# Designing a nanobody against a Saccharibacillus response regulator

The target is a response regulator from Saccharibacillus, or possibly one domain of it. The site centers on an exposed helix and includes neighboring strands and loops.

Target sequence: MPEQPLQVLYVEDDRSSMLLMRHIFRKKLPGIELLEAATAEEGVAIARSTFPALILTDIYLPGLDGFAMIQKMREYPETRNIPLWAVSASVMKADLDKGEQAGFERYIRKPISTRVLVALLEERLGSKKETGNEI

Starting nanobody: DVQLVESGGGVVQPGGSLRLSCVASGYTVSGNVVGWYRQAPGKEREKVAHILNRGSTVYADSAKGRFTISRDESKNTVYLQMNSLRPEDTAAYYCRALRISSLDDYWGQGTLVTVSS

In silico complex, binder last:
């Protein structure tokens, strides 16, 4: 059971997309703190410092892209095991195959559906521990 | 040549306040990620508070409402204002800086905070 607040890092260079995500977390996921980065480098630095429970990253970023980002994350012990979800306008099979080999846990299709995203995040991060059943 | 020098630790009574400082040289605190960690005897080092490159702040649950991280760019310094201190806040406090462009990280030597009656 975590003693720290649940934090999700979103790496996205588009301001409108970031404002939407901020709105979704504020309105629908108040128990989860959103951390924001505009570049992959910024995202790696923030993740290494704050240890978020999950990272959402746009694949297409200026400079290092989302694939380079996950490779970099795996180089550091602090971030090696943090799950990453890719956010992409394209879900072509070749992109999905490349992402799976790179280690992305999941793909989120743009435009982001608030209902779908909230459900996925709650399933991944908001599931309650079933302590009574194990003891 | 990057150097982080912490100061402001000491012994205080429960309910007291301390202000920790982390003065950086060879490293610009604005535009990068800087934070405070602490390690109590026999415990794992844990995050306390961070100020991110764009100025937003992140706090551990144990620090929320009691601690404030801030940055003074003119002095190249990051502060941790700690209020309402409790015995469980007793630890060595470390400043950590991450340079975004290189992802190099730097640690200070630590400053000791003891909260006891």
């Amino acid at each position: 059971m975590p003693e720290q607040p649940l934090q999700v890092l979103y790496v996205e260079d588009d301001r409108s997309s970031m404002l939407l995500m901020r709105h979704i977390f504020r309105k629908k996921l108040p128990g989860i703190e959103l951390l924001e980065a505009a570049t992959a480098e910024e995202g790696v630095a923030i993740a290494r410092s704050t240890f978020p429970a999950l990272i959402l990253t746009d694949i297409y970023l200026p400079g290092l892209d989302g694939f380079a980002m996950i490779q970099k994350m795996r180089e550091y012990p602090e971030t090696r095991n943090i799950p990453l979800w890719a956010v992409s306008a394209s879900v072509m099979k070749a992109d999905l195959d490349k992402g799976e080999q790179a280690g992305f846990e999941r793909y989120i299709r743009k435009p982001i559906s608030t209902r779908v995203l909230v459900a996925l995040l709650e399933e991944r991060l908001g599931s309650k521990k079933e302590t009574g059943n194990e003891i | 040549d990057v150097q982080l020098v912490e100061s402001g630790g000491g012994v205080v009574q429960p309910g007291g306040s301390l202000r920790l400082s982390c003065v950086a040289s060879g490293y610009t605190v604005s535009g990068n990620v800087v934070g405070w960690y602490r390690q109590a005897p026999g415990k794992e080092r844990e995050k306390v508070a961070h100020i991110l490159n764009r100025g937003s702040t992140v706090y551990a649950d144990s620090a929320k409402g009691r601690f404030t991280i801030s940055r003074d760019e003119s002095k190249n310094t990051v502060y941790l204002q700690m209020n309402s201190l409790r015995p469980e806040d007793t630890a060595a406090y470390y400043c950590r800086a991450l340079r975004i462009s290189s992802l190099d990280d730097y640690w200070g030597q630590g400053t000791l905070v003891t909260v006891s009656s």

All structures and outcomes here are computed predictions, and none comes from an assay. Numbering is sequential along each chain, not by an antibody scheme. Each variant carries mutations in the nanobody and is compared with the parent sequence, the best design so far.

## CDR3 and the neighboring loops

What follows from mutating arginine 99 to aspartate, at a CDR3 position with no lasting target contact?

Result: The predicted effect is neutral, and the parent sequence stays. Asp99 makes no lasting contact either, which probably explains why reversing the charge matters so little.

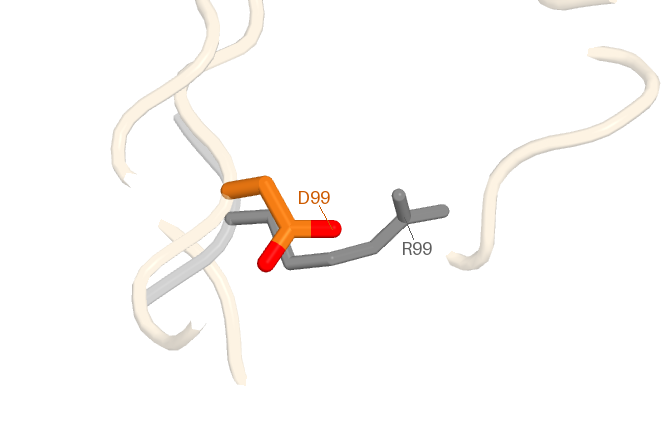
Arginine 99 to aspartate, with the old side chain gray and the new one orange; target residues, blue in these close-ups, are too distant to appear. Here and below, any dashes link polar atoms that lie close in one sampled model; only those that persist from model to model count as bonds in the text.

Valine 58 in CDR2 touches target Leu35, and leucine 98 in CDR3 touches target Ala45 and Arg48. What if the mutations are valine 58 to isoleucine and leucine 98 to phenylalanine?

Result: The variant performs about equally in silico and is not kept. The larger side chains additionally reach target Thr50 and Ser49, respectively, but binder Arg96 loses its hydrogen bond to the target's Arg48 backbone. Gains and losses may cancel.

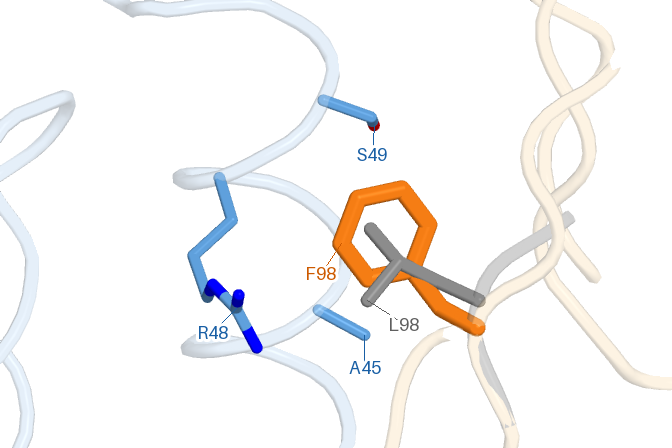
Leucine 98 to phenylalanine, beside target Ala45, Arg48 and Ser49.

How does the design respond to valine 33 to alanine with threonine 57 to glycine? Val33 in CDR1 rests against target Ala45, while Thr57 only grazes target Glu33.

Result: The modelled interaction gets much weaker, with no reliable placement of the nanobody. Alanine may leave a gap beside the helix, and glycine may loosen CDR2, but their effects cannot be separated.

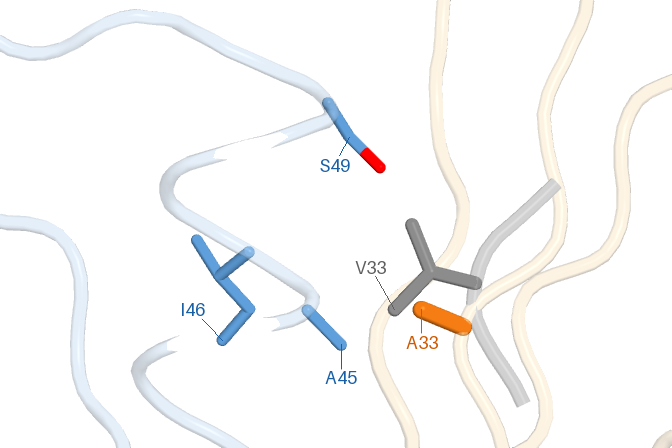
Valine 33 to alanine, near target Ala45, Ile46 and Ser49.

Binder Leu98 lies against target Arg48 and Ala45, and binder Asp105 forms a salt bridge with that arginine despite nearby target Glu78. What happens with leucine 98 to phenylalanine and aspartate 105 to leucine?

Result: The pair is computed to be strongly unfavorable, and the binding geometry becomes uncertain. Phenylalanine was tolerated in an earlier combination, so suspicion falls on position 105, where leucine cannot balance the target arginine's charge.

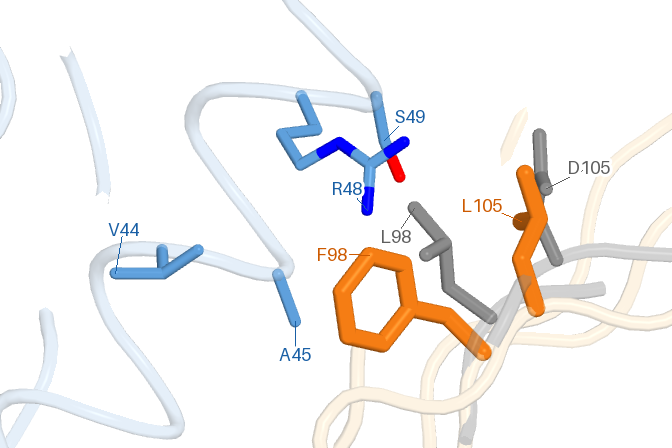
Leucine 98 to phenylalanine and aspartate 105 to leucine, with target Val44, Ala45, Arg48 and Ser49.

Binder Arg96 forms a salt bridge with target Glu78 and a hydrogen bond to the backbone of target Arg48, whose positive charge is close by. What does arginine 96 to histidine do?

Result: The modelled interaction is essentially unchanged, so the parent sequence remains. His96 has no persistent target contact. Relief from repulsion may offset the lost attractions.

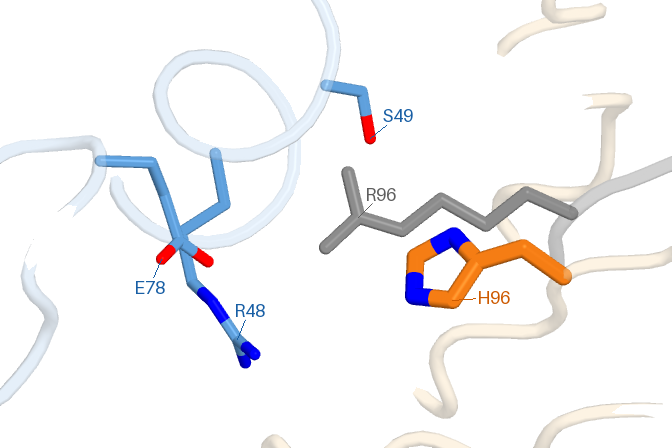
Arginine 96 to histidine, near target Arg48, Ser49 and Glu78.

## CDR2 and CDR3 along the helix

Leucine 52 in CDR2 makes a hydrophobic contact with target Ile46. How does leucine 52 to tryptophan fare?

Result: This variant underperforms by a wide margin in silico and yields no trustworthy complex. The rigid indole ring is probably too bulky for the space beside Ile46.

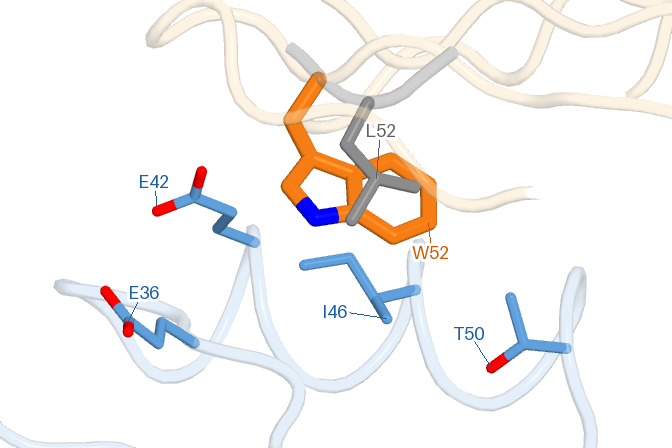
Leucine 52 to tryptophan, among target Glu36, Glu42, Ile46 and Thr50.

What comes of combining leucine 98 to isoleucine with arginine 99 to aspartate? The leucine touches target Ala45 and Arg48, and the arginine has no regular partner.

Result: The variant outperforms the parent sequence in silico and replaces it. Ile98 keeps both contacts and adds target Ser49, to which binder Tyr37 and His50 gain hydrogen bonds. Asp99 still has no partner and was neutral alone, which points to isoleucine, though the two may cooperate. Phenylalanine also reached Ser49, so isoleucine's compact, branched shape may matter more than that contact.

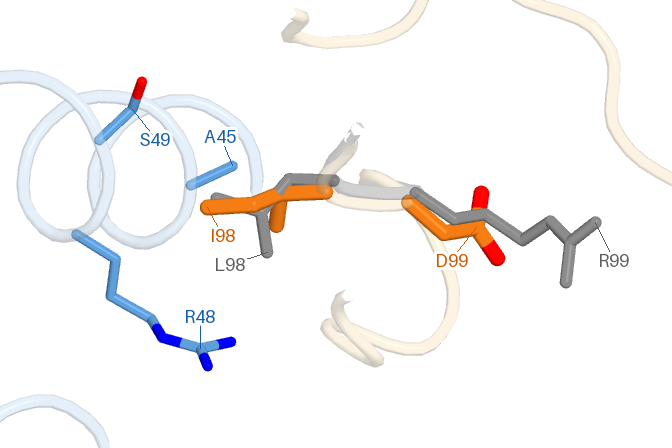
Leucine 98 to isoleucine and arginine 99 to aspartate, with target Ala45, Arg48 and Ser49.

In CDR2, His50 hydrogen-bonds to target Ser49 and presses against it and Thr50, while Arg54 forms a salt bridge with target Glu42. What is the effect of histidine 50 to serine plus arginine 54 to serine?

Result: The modelled interaction gets stronger, and both mutations enter the parent sequence. Ser50 preserves the hydrogen bonds, Ser54 gives up the salt bridge, and binder Val58 now meets target Thr50. A smaller residue at 50 may let the surfaces settle together, although neither mutation is tested alone.

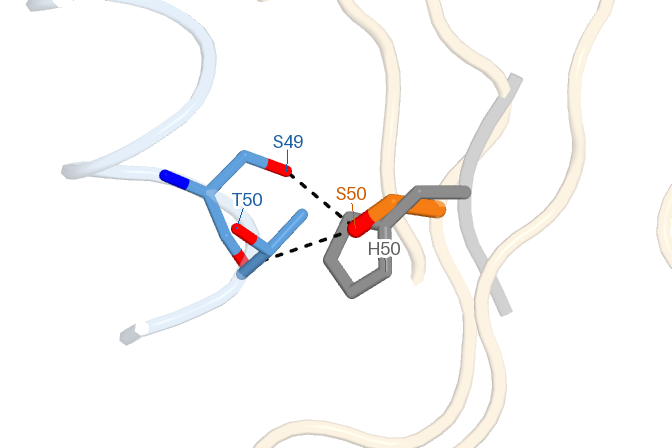
Histidine 50 to serine, next to target Ser49 and Thr50.

Binder Leu52 still touches target Ile46, and binder Arg96 engages target Glu78 and the Arg48 backbone. What about leucine 52 to valine with arginine 96 to lysine?

Result: The predicted effect is negative, and the variant is dropped. Val52 retains Ile46, while Lys96 keeps the salt bridge and the repulsion from Arg48 but loses the backbone bond. Framework Tyr37 and Lys47 also lose hydrogen bonds to target Ser49 and Gln7, respectively. Either shorter side chain could be shifting the nanobody.

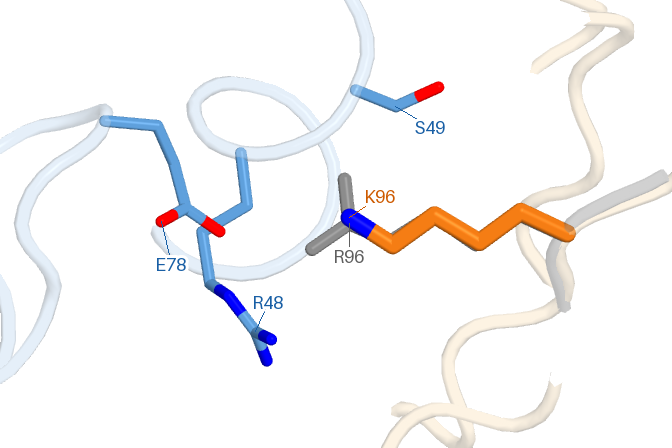
Arginine 96 to lysine, with target Arg48, Ser49 and Glu78.

## Side chains facing the helix

Binder Val33 sits against target Ala45. How does valine 33 to leucine compare?

Result: This single mutation is computed to be highly unfavorable. Leu33 touches both Ala45 and Ile46 of the target, but binder Tyr37 loses a hydrogen bond to target Ser49. Together with the alanine variant, this suggests a narrow size preference at position 33.

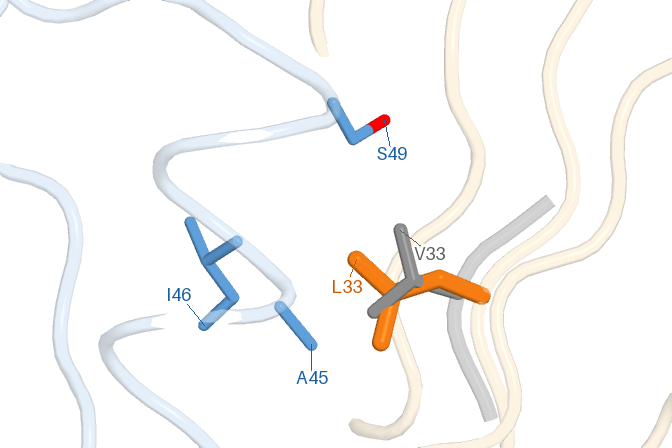
Valine 33 to leucine, beside target Ala45, Ile46 and Ser49.

Binder Asn53 hydrogen-bonds to target Glu42. Binder Leu103 lies against target Val44, Ala45 and Lys72, with a backbone hydrogen bond to Arg48. What do asparagine 53 to methionine and leucine 103 to arginine produce?

Result: Predicted binding becomes far weaker, and no dependable arrangement emerges. Methionine cannot replace asparagine's hydrogen bond, and arginine brings positive charge to a partly nonpolar patch near target Lys72 and Arg48. Either could be responsible.

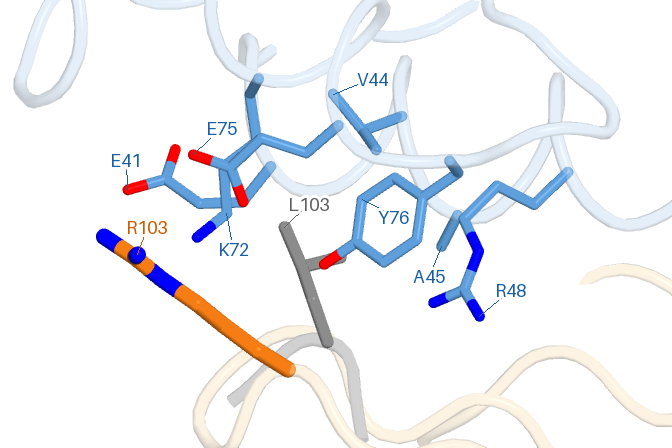
Leucine 103 to arginine, overlaid on the parent sequence's pose near target Val44, Ala45, Arg48 and Lys72.

What happens with serine 50 to leucine and leucine 52 to tyrosine, where the serine hydrogen-bonds to target Ser49 and the leucine touches target Ile46?

Result: The predicted effect is sharply negative, leaving the nanobody's position unresolved. Leu50 has no side-chain hydrogen-bonding group, and Tyr52 may crowd the helix, as tryptophan seemed to.

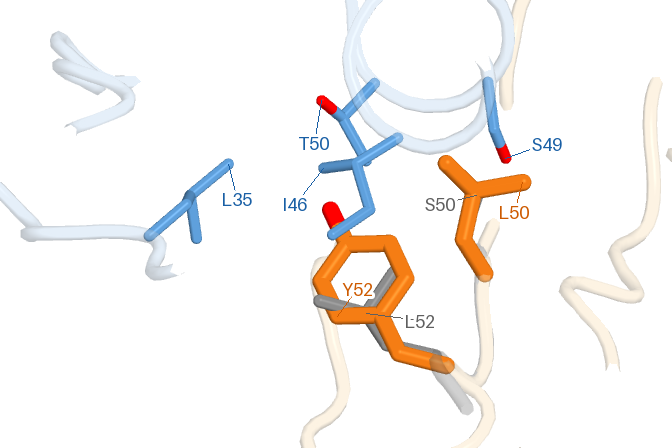
Serine 50 to leucine and leucine 52 to tyrosine, superimposed on the parent sequence's pose with target Leu35, Ile46, Ser49 and Thr50.

Binder Leu52 meets target Ile46, and binder Ile100 lies along target Glu41 and Glu42. How do leucine 52 to isoleucine and isoleucine 100 to leucine perform?

Result: The variant greatly underperforms in silico. Ile52 keeps its partner, but Leu100 loses Glu41, and binder Ile98 and Lys47 lose packing with target Ser49 and Thr50, respectively. Branching may matter, though these modest changes do not fully explain so large a drop.

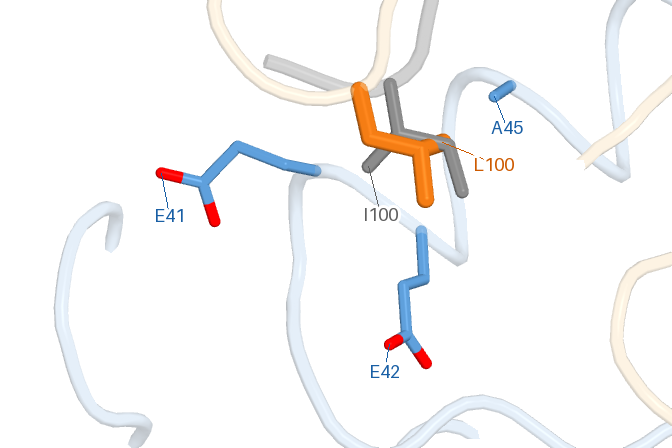
Isoleucine 100 to leucine, near target Glu41, Glu42 and Ala45.

Binder Ser50 and Asn53 hydrogen-bond to target Ser49 and Glu42, respectively. What follows from serine 50 to histidine with asparagine 53 to proline?

Result: The modelled interaction weakens substantially. Pro53 touches Glu42 without bonding to it, and binder His50 and Tyr37 now bond only to the backbone of Ser49. Histidine was workable in the starting design, so proline, which also constrains the loop, is the likelier main cause.

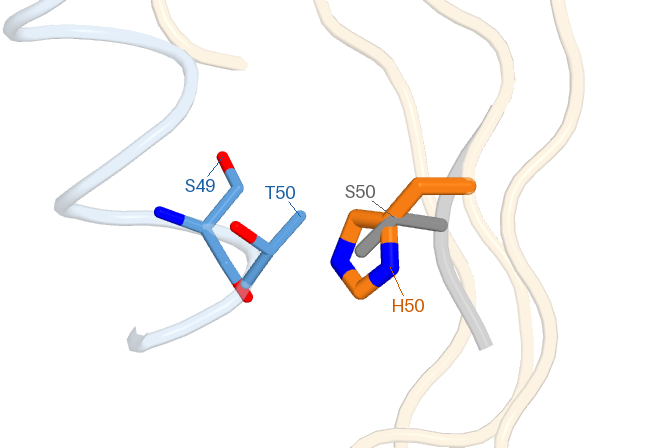
Serine 50 to histidine, beside target Ser49 and Thr50.

Valine 34 in CDR1 has no sustained contact with the target. What does valine 34 to glutamine do?

Result: The mutation is computed to be favorable, and the variant becomes the parent sequence. Gln34 only brushes target Ser49, binder Asp105 adds packing with target Arg48, and binder Val33 loses contact with target Ala45. These shifts offer no clear explanation, so the benefit may be indirect.

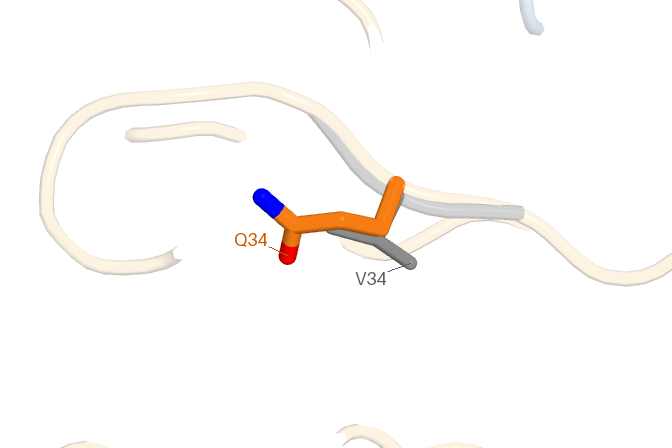
Valine 34 to glutamine, with no target residue near enough to draw.

## The whole interface

The best design carries Gln34, Ser50, Ser54, Ile98 and Asp99. It far outperforms the starting nanobody in silico, and its interface is predicted with confidence.

Final nanobody: DVQLVESGGGVVQPGGSLRLSCVASGYTVSGNVQGWYRQAPGKEREKVASILNSGSTVYADSAKGRFTISRDESKNTVYLQMNSLRPEDTAAYYCRAIDISSLDDYWGQGTLVTVSS

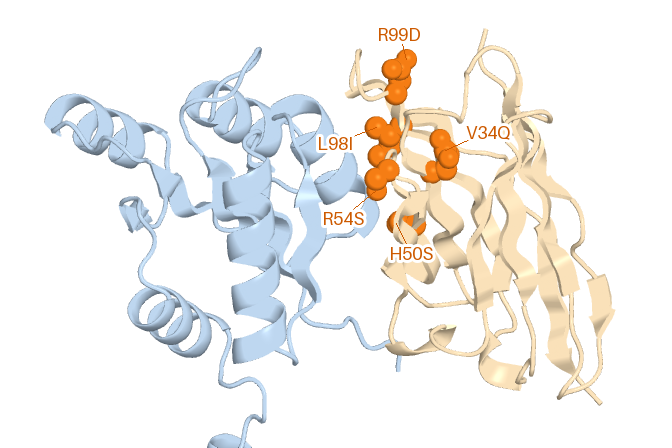
The final complex, with the target pale blue, the nanobody pale orange and side chains that differ from the start as orange spheres.

The predictions favor a close fit along the target helix from Glu41 to Thr50. Target Ser49 anchors hydrogen bonds from binder Tyr37 and a small polar residue at 50, while framework Lys47 bonds to target Gln7 and the Thr50 backbone. Aliphatic side chains cover the helix: Leu52 at target Ile46, Ile98 at Ala45 and Arg48, Ile100 at Glu41 and Glu42, and Leu103 at Val44 and Ala45.

They also favor a hydrogen-bond donor at binder position 53 for target Glu42 and an acid at 105 for target Arg48, though that evidence comes from paired mutations. In CDR1, valine is preferred at 33 and glutamine at 34. The salt bridges from binder positions 54 and 96 appear dispensable.

The changes to avoid are aromatic bulk at 52, resizing 33, and probably charge at 103 or proline at 53. Even swaps between leucine and isoleucine need checking, since shape appears to count for more here than added contacts.